A glutamate in a surface loop marks the site on this target, a cupin domain-containing protein from Hyphomicrobiales, and both heavy CDR-H1 and CDR-H3 of an antibody Fv reach it. Nothing here is measured: all structures and effects on binding are model predictions.

Target: MNKLMQPASAGRPEEEKFYVVDSDAMAWGDGGGEGFLSKELLYSEDGRGAHLIKVEPGAYAGSHSHDRIEHLFVLEGDFYDQNQTYKKGDFVVREAGANHIAGSKNGALIFLMFI

Starting Fv: VH: EVQLQQSGPELVKPGASVKMSCKASGYTFTDYTMHWVKQKPGQGLEWIGYIWPVSDKTKYNEKFKGKATLTSDKSSSTAYMELSSLTSEDSAVYYCARGALLDYWGQGTLVTVSA VL: DIVMTQSPATLSVTPGDRVSLSCRASQSVLFILHWYRQKSHESPRLLIKYADERMSGIPSRFSGSGSGSDFTLSINSVEPEDVGVYYCQNPNDSITTFGSGTKLEIK

In silico complex, binder last:
Amino acid sequence: MNKLMQPASAGRPEEEKFYVVDSDAMAWGDGGGEGFLSKELLYSEDGRGAHLIKVEPGAYAGSHSHDRIEHLFVLEGDFYDQNQTYKKGDFVVREAGANHIAGSKNGALIFLMFI
Amino acid sequence: EVQLQQSGPELVKPGASVKMSCKASGYTFTDYTMHWVKQKPGQGLEWIGYIWPVSDKTKYNEKFKGKATLTSDKSSSTAYMELSSLTSEDSAVYYCARGALLDYWGQGTLVTVSA
Amino acid sequence: DIVMTQSPATLSVTPGDRVSLSCRASQSVLFILHWYRQKSHESPRLLIKYADERMSGIPSRFSGSGSGSDFTLSINSVEPEDVGVYYCQNPNDSITTFGSGTKLEIK
Repeated sequence: MNKLMQPASAGRPEEEKFYVVDSDAMAWGDGGGEGFLSKELLYSEDGRGAHLIKVEPGAYAGSHSHDRIEHLFVLEGDFYDQNQTYKKGDFVVREAGANHIAGSKNGALIFLMFI
Repeated sequence: EVQLQQSGPELVKPGASVKMSCKASGYTFTDYTMHWVKQKPGQGLEWIGYIWPVSDKTKYNEKFKGKATLTSDKSSSTAYMELSSLTSEDSAVYYCARGALLDYWGQGTLVTVSA
Repeated sequence: DIVMTQSPATLSVTPGDRVSLSCRASQSVLFILHWYRQKSHESPRLLIKYADERMSGIPSRFSGSGSGSDFTLSINSVEPEDVGVYYCQNPNDSITTFGSGTKLEIK
């Protein structure tokens, strides 16, 4: 379990309590499966977090589940699970413990939160 | 038009190394993994591994760990494979192929290891 | 972990025959199964992706079917140009695997 990452910030008073992460400056890391990459934007010891996920066209990850609710938003391309294909602009919620597969036919960029 | 142009045939001695290239054109090089596939004469297709140029993430078939090394050069849109410690078992045609779909293939590079 | 088993190993046919090539996965791969043909002295060519989606430029006599662990490539009227070796492939999350191939030849 990762601690919540403290984003870089510029000149904030404590009362404002806002943070910025420059994801373009981050390197892509392992996203867990063949053709999946991740930028871990935020994380915490209790498993909450936020990620950018890059998926290559044709990539597929086998069945798995998570302890937390997943909220994901398709920023670019398409993304599917065992139920349907999602497209740019779709917001998807997966309940905690739901088994799912994941893949992309045309490639995808996804914002993913564990809450 | 997507094209993968591979380097020419290699005749090499046992124990040597060889490095071959796969130059991509007609698409955004960093959007796809590049896969490498071995085919001995009269035999089937054997997956070696991939590299994803955007991150340089690689994945290898366990059989080829220590034998094959995959690299890429984003500025020239070229993927490379180096085979080390060559033996007669390495004599084959080696293909590059694009993405998890392997939707476009290079013409192949013949490697002949001759004592 | 996933083993792709193709049968038959060789299929000898007469032009005009309807043929079926089998690919079986050792575990469910859902619809994530792709078919390739390799003609003699050529690179493989992707024919059908995701079990049943024919690639552009592939003649309509080719079709794919199946899901889970059992898949079939059908050619409803074989032509002499269809000779070659046919491979199935699954890009699983650990390693990409090919079937052993089915050689299609004309009698």

Numbering is sequential along each chain. Initially, heavy Thr33 and the backbone of heavy Ala100 hydrogen-bond to that glutamate, target Glu56, while the light chain lies against target Tyr60, Tyr80 and Lys105. Each variant is built on and compared with the baseline, the best design so far.

## Variant 1

The heavy T33Y+Y50N+G99N mutation is predicted to compromise affinity. In CDR-H1, Tyr33 keeps the backbone hydrogen bond to target Glu56 but loses threonine's side-chain bond, lying against target Glu34 and Gly35 instead. Heavy Asn50 hydrogen-bonds to Glu34 and heavy Asn99 contacts Glu56, apparently without compensating.

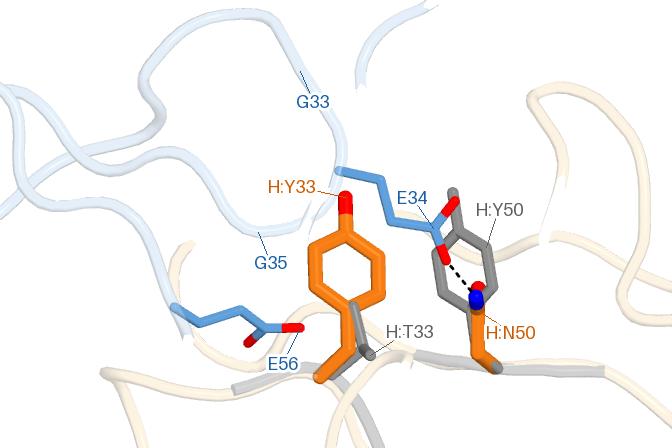
Heavy T33Y+Y50N near target Glu34, Gly35 and Glu56, with the old binder overlaid on the new pose (old side chains gray, new orange, target blue). In every panel, a dashed line is a polar contact in that particular model; some don't hold up in repeat predictions, and the text doesn't count them.

## Variant 2

Carrying heavy Y50R+V54L, the Fv is expected to bind about as well as the baseline. In CDR-H2, Arg50 adds a salt bridge to target Glu34, and Leu54 rests against target Trp28 and Leu37, which valine only grazes. The contacts do not explain the lack of gain, and the baseline stands.

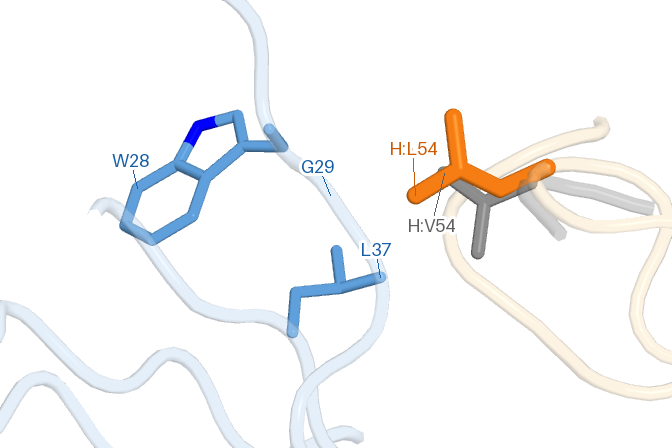
Heavy V54L beside target Trp28, Gly29 and Leu37, with the old binder overlaid on the new pose.

## Variant 3

With heavy Y32W+K57W, predicted affinity worsens. Heavy Trp32 meets target Pro57 much as tyrosine does. In CDR-H2, Trp57 lies against target Asp30 and Leu37 but gives up lysine's salt bridge to Asp30, a plausible cost of putting a neutral ring beside a carboxylate.

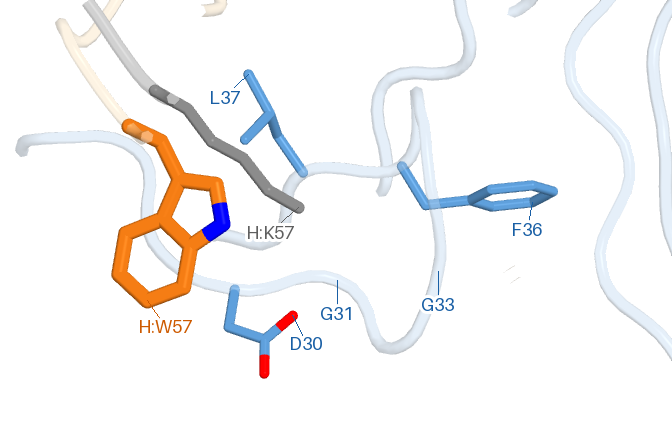
Heavy K57W near target Asp30, Phe36 and Leu37.

## Variant 4

Light F31L+Y50E+N92R is predicted to weaken binding greatly. No reliable pose emerges, so the new contacts are unknown. The swaps remove the light-chain rings that meet target Tyr80 and Lys105, and put a long cation where asparagine skims target Glu34 and Tyr60. Lost aromatic packing is one possible cause.

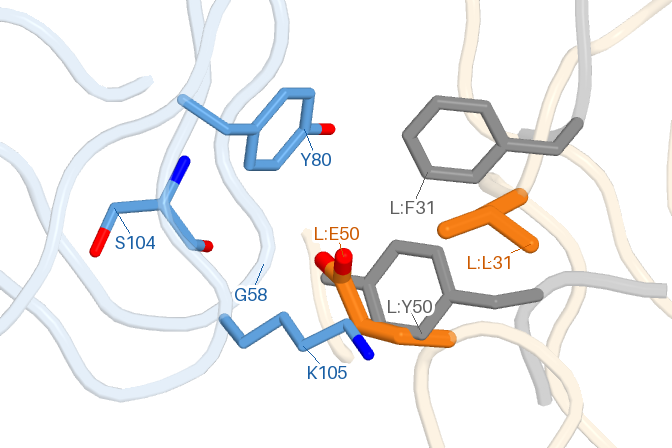
Light Y50E+F31L with target Gly58, Tyr80 and Lys105.

## Variant 5

Applied to the baseline, heavy Y32D+Y50E with light Y50L strongly disfavors modelled binding, and the Fv cannot be placed with confidence. The replaced tyrosines contact target Pro57, Glu34 and Lys105, respectively. The new heavy-chain carboxylates would face an already acidic surface, which suggests repulsion.

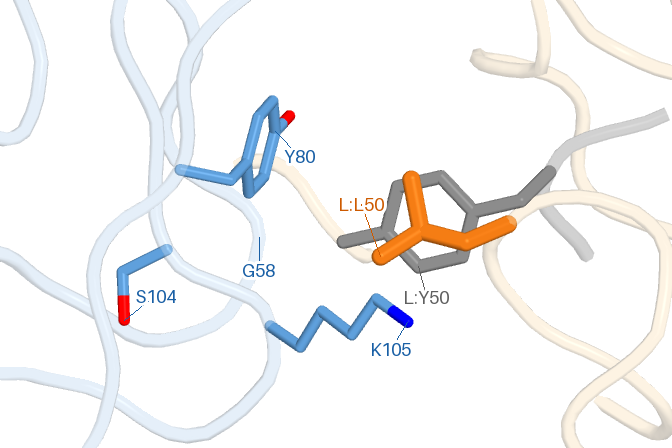
Light Y50L with target Gly58, Tyr80 and Lys105.

## Variant 6

Heavy T30L+A100I with light Y50L spares predicted affinity. Heavy position 30 makes no stable contact either way. In CDR-H3, Ile100 keeps the backbone bond to target Glu56 and extends to Glu34 and Ala59, while light Leu50 nearly loses target Lys105. Gain and loss may cancel, and the baseline is retained.

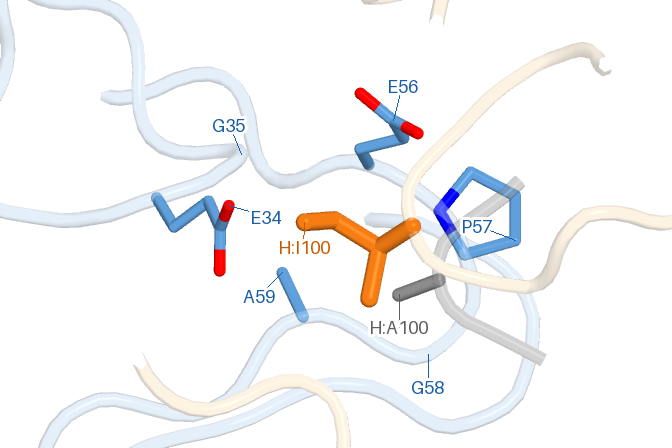
Heavy A100I among target Glu34, Glu56, Gly58 and Ala59.

## Variant 7

Carrying light Y50F+N92D, the Fv forms a stronger predicted interaction than the baseline. In CDR-L2, Phe50 keeps target Lys105 and adds Gly58 and Tyr80, perhaps because the ring seats more closely without its hydroxyl. Light Asp92 in CDR-L3 has no lasting contact, while heavy His35 gains a hydrogen bond to target Glu34. Neither swap is tested alone, and both enter the baseline.

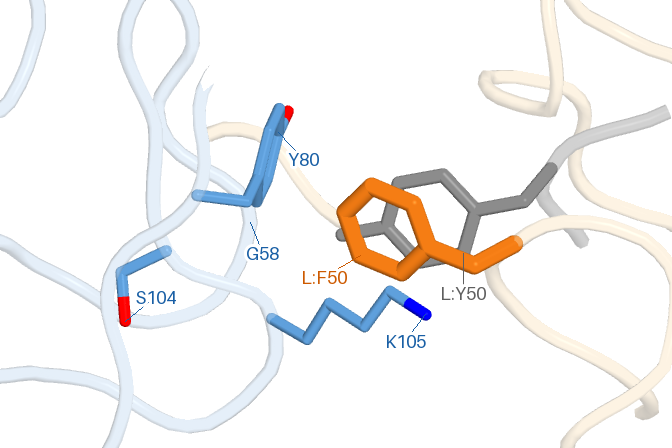
Light Y50F among target Gly58, Tyr80 and Lys105.

## Variant 8

With heavy Y50E and light L30F+F50L, computed affinity falls. Heavy Glu50 brings like charge close to target Glu34, which loses its bond to heavy His35, although it pairs with heavy Lys59. Light Leu50 holds target Lys105 but releases Gly58 and Tyr80, and light Phe30 loses leucine's faint contact with target Ile101. Repulsion and thinner packing may both contribute.

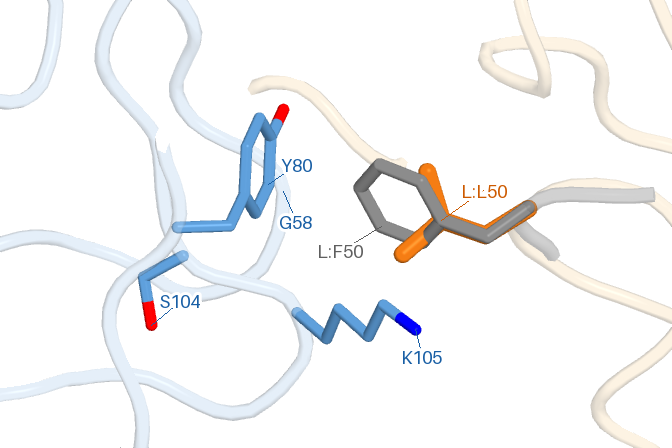
Light F50L beside target Gly58, Tyr80 and Lys105.

## Variant 9

Heavy L101M with light D93S is predicted to weaken binding, and the pose shifts. In CDR-H3, Met101 keeps target Gly58 but loses Pro57, which branched leucine may fit better. Light Ser93 trades aspartate's hydrogen bond to the target Gly62 backbone for a main-chain bond to target Glu34, and heavy His35 lets go of Glu34.

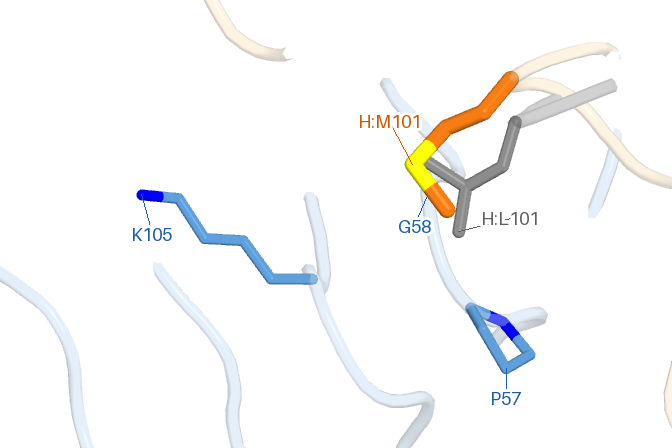
Heavy L101M near target Pro57, Gly58 and Lys105.

## Variant 10

Heavy D31E+Y50S with light F50R disfavors binding in the model. Heavy Glu31 keeps the salt bridge to target Lys54 and adds contact with Leu37. Heavy Ser50 hydrogen-bonds to target Glu34, while the His35 bond disappears. Light Arg50 loses target Gly58 and sets a positive charge beside Lys105, a likely liability.

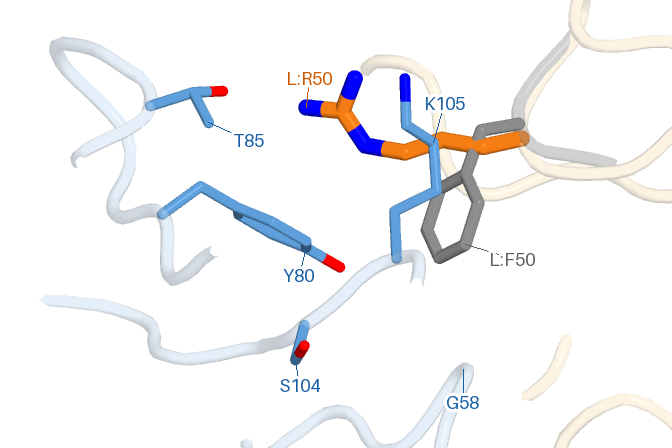
Light F50R among target Gly58, Tyr80 and Lys105.

## Variant 11

Heavy Y50Q+G99S with light E53Y is expected to preserve affinity. Heavy Gln50 only brushes target Glu34, heavy Ser99 stays at the fringe of target Glu56, and light Tyr53 forfeits the salt bridge to target Lys105. New contacts from heavy Trp52 to target Gly33 and Glu34 may offset these losses. The baseline stays.

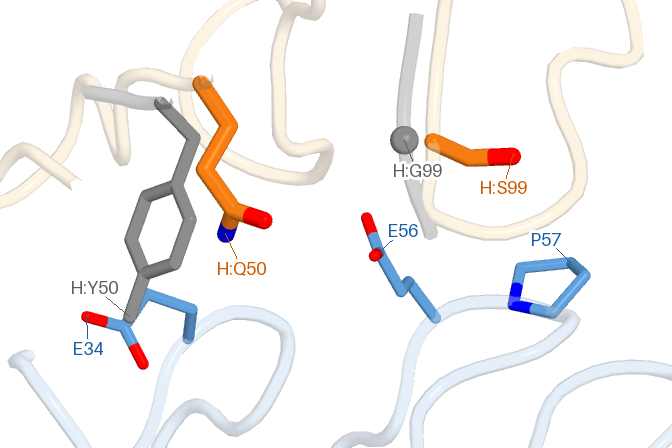
Heavy Y50Q+G99S near target Glu34, Glu56 and Pro57.

## Variant 12

Carrying heavy Y32K and light F50L, the Fv is predicted to bind far more weakly than the baseline. Heavy Lys32 reaches target Glu56 without forming a salt bridge and loses the ring's contact with Pro57. Light Leu50 again releases target Gly58 and Tyr80, and light Glu53 parts from target Lys105. Flat rings appear to suit both surfaces better.

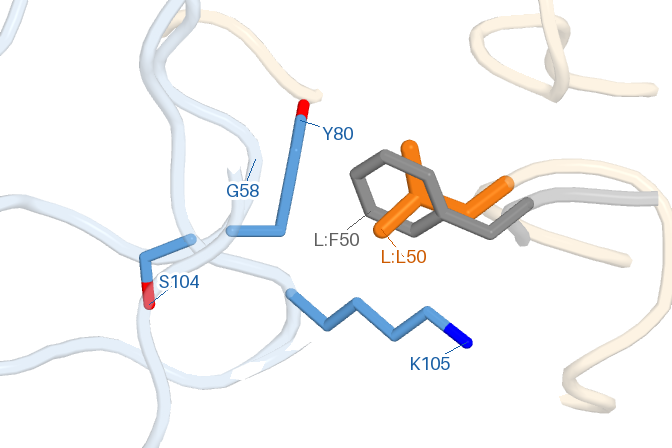
Light F50L with target Gly58, Tyr80 and Lys105.

## Variant 13

With heavy L101Y and light P91M, predicted affinity drops sharply. Heavy Tyr101 keeps target Gly58 but loses Pro57, as methionine does. Light Met91 contacts target Glu34, whereas proline grazes Tyr60, and the heavy His35 bond to Glu34 is lost. A poorly fitting ring or a CDR-L3 loosened by the loss of proline could be responsible.

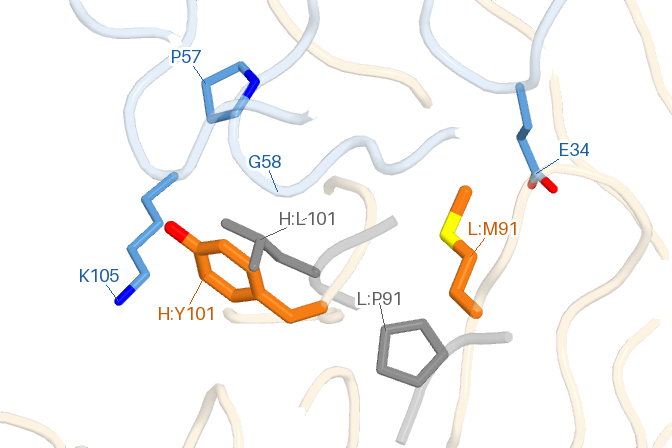
Heavy L101Y and light P91M near target Glu34, Pro57 and Gly58.

## Variant 14

Heavy Y50H+W52N is predicted to leave binding essentially unchanged, and the baseline is kept. Heavy His50 still contacts target Glu34, but small, polar Asn52 gives up most of tryptophan's packing on target Gly35, Phe36 and Leu37. A new salt bridge from heavy Lys59 to Glu34 may compensate, though the contacts do not fully explain this tolerance.

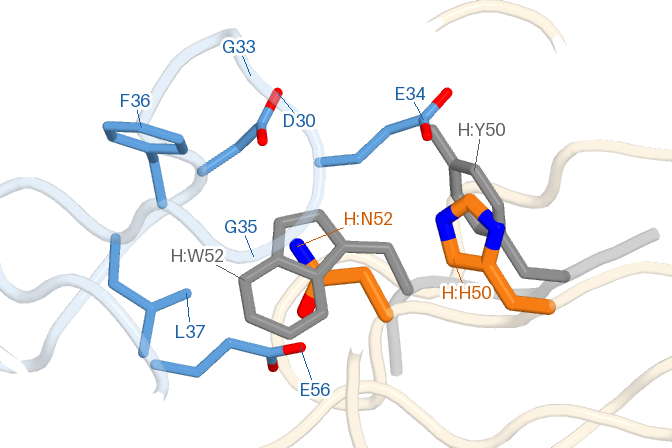
Heavy W52N+Y50H near target Asp30, Glu34, Phe36 and Leu37.

## Variant 15

Applied to the baseline, heavy D31E+W52F with light D93E favors predicted binding. The longer heavy Glu31 retains its salt bridge to target Lys54 and reaches Leu37. Heavy Phe52 covers target Gly35, Phe36 and Leu37 and adds Asp30. Light Glu93 loses the hydrogen bond to target Gly62. Better heavy-chain packing plausibly outweighs that loss, but no swap is isolated, and D31E also occurs in the unfavorable variant 10. All are carried forward.

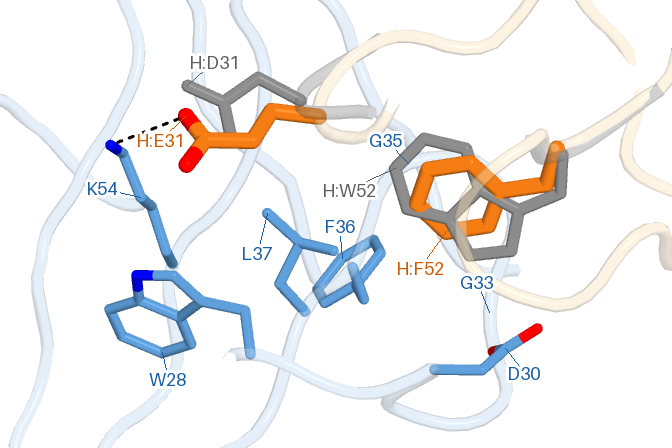
Heavy W52F+D31E among target Asp30, Phe36, Leu37 and Lys54.

## Final design

Variant 15 is the best overall, combining heavy D31E+W52F with light Y50F+N92D+D93E. Its interface is modelled with confidence, and its predicted binding far exceeds that of the starting Fv.

Final Fv: VH: EVQLQQSGPELVKPGASVKMSCKASGYTFTEYTMHWVKQKPGQGLEWIGYIFPVSDKTKYNEKFKGKATLTSDKSSSTAYMELSSLTSEDSAVYYCARGALLDYWGQGTLVTVSA VL: DIVMTQSPATLSVTPGDRVSLSCRASQSVLFILHWYRQKSHESPRLLIKFADERMSGIPSRFSGSGSGSDFTLSINSVEPEDVGVYYCQNPDESITTFGSGTKLEIK

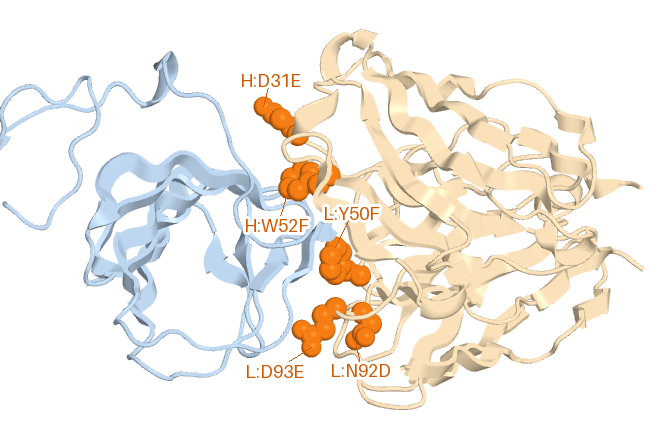
The final complex, with the target pale blue, the binder pale orange and side chains that differ from the start as orange spheres.

Because swaps always come in groups, preferences at single positions are inferences. The predictions favor holding the target Glu56–Gly58 loop with a small hydroxyl side chain at heavy 33, the backbone of heavy 100, tyrosine at heavy 32 and leucine at heavy 101. They favor phenylalanine at light 50, alongside light Phe31, against target Tyr80 and Lys105. Phenylalanine also suits heavy 52 over target Phe36 and Leu37, although a ring there is not indispensable.

Around this core, the favored design pairs heavy Glu31 with target Lys54, heavy Lys57 with target Asp30 and heavy His35 with target Glu34. The salt bridge from light Glu53 to target Lys105 appears expendable. Heavy 50 tolerates arginine, glutamine or histidine. The predictions argue against an acid there beside Glu34, a cation at light 50 beside Lys105, a charge at heavy 32, and swaps that uncover target Pro57.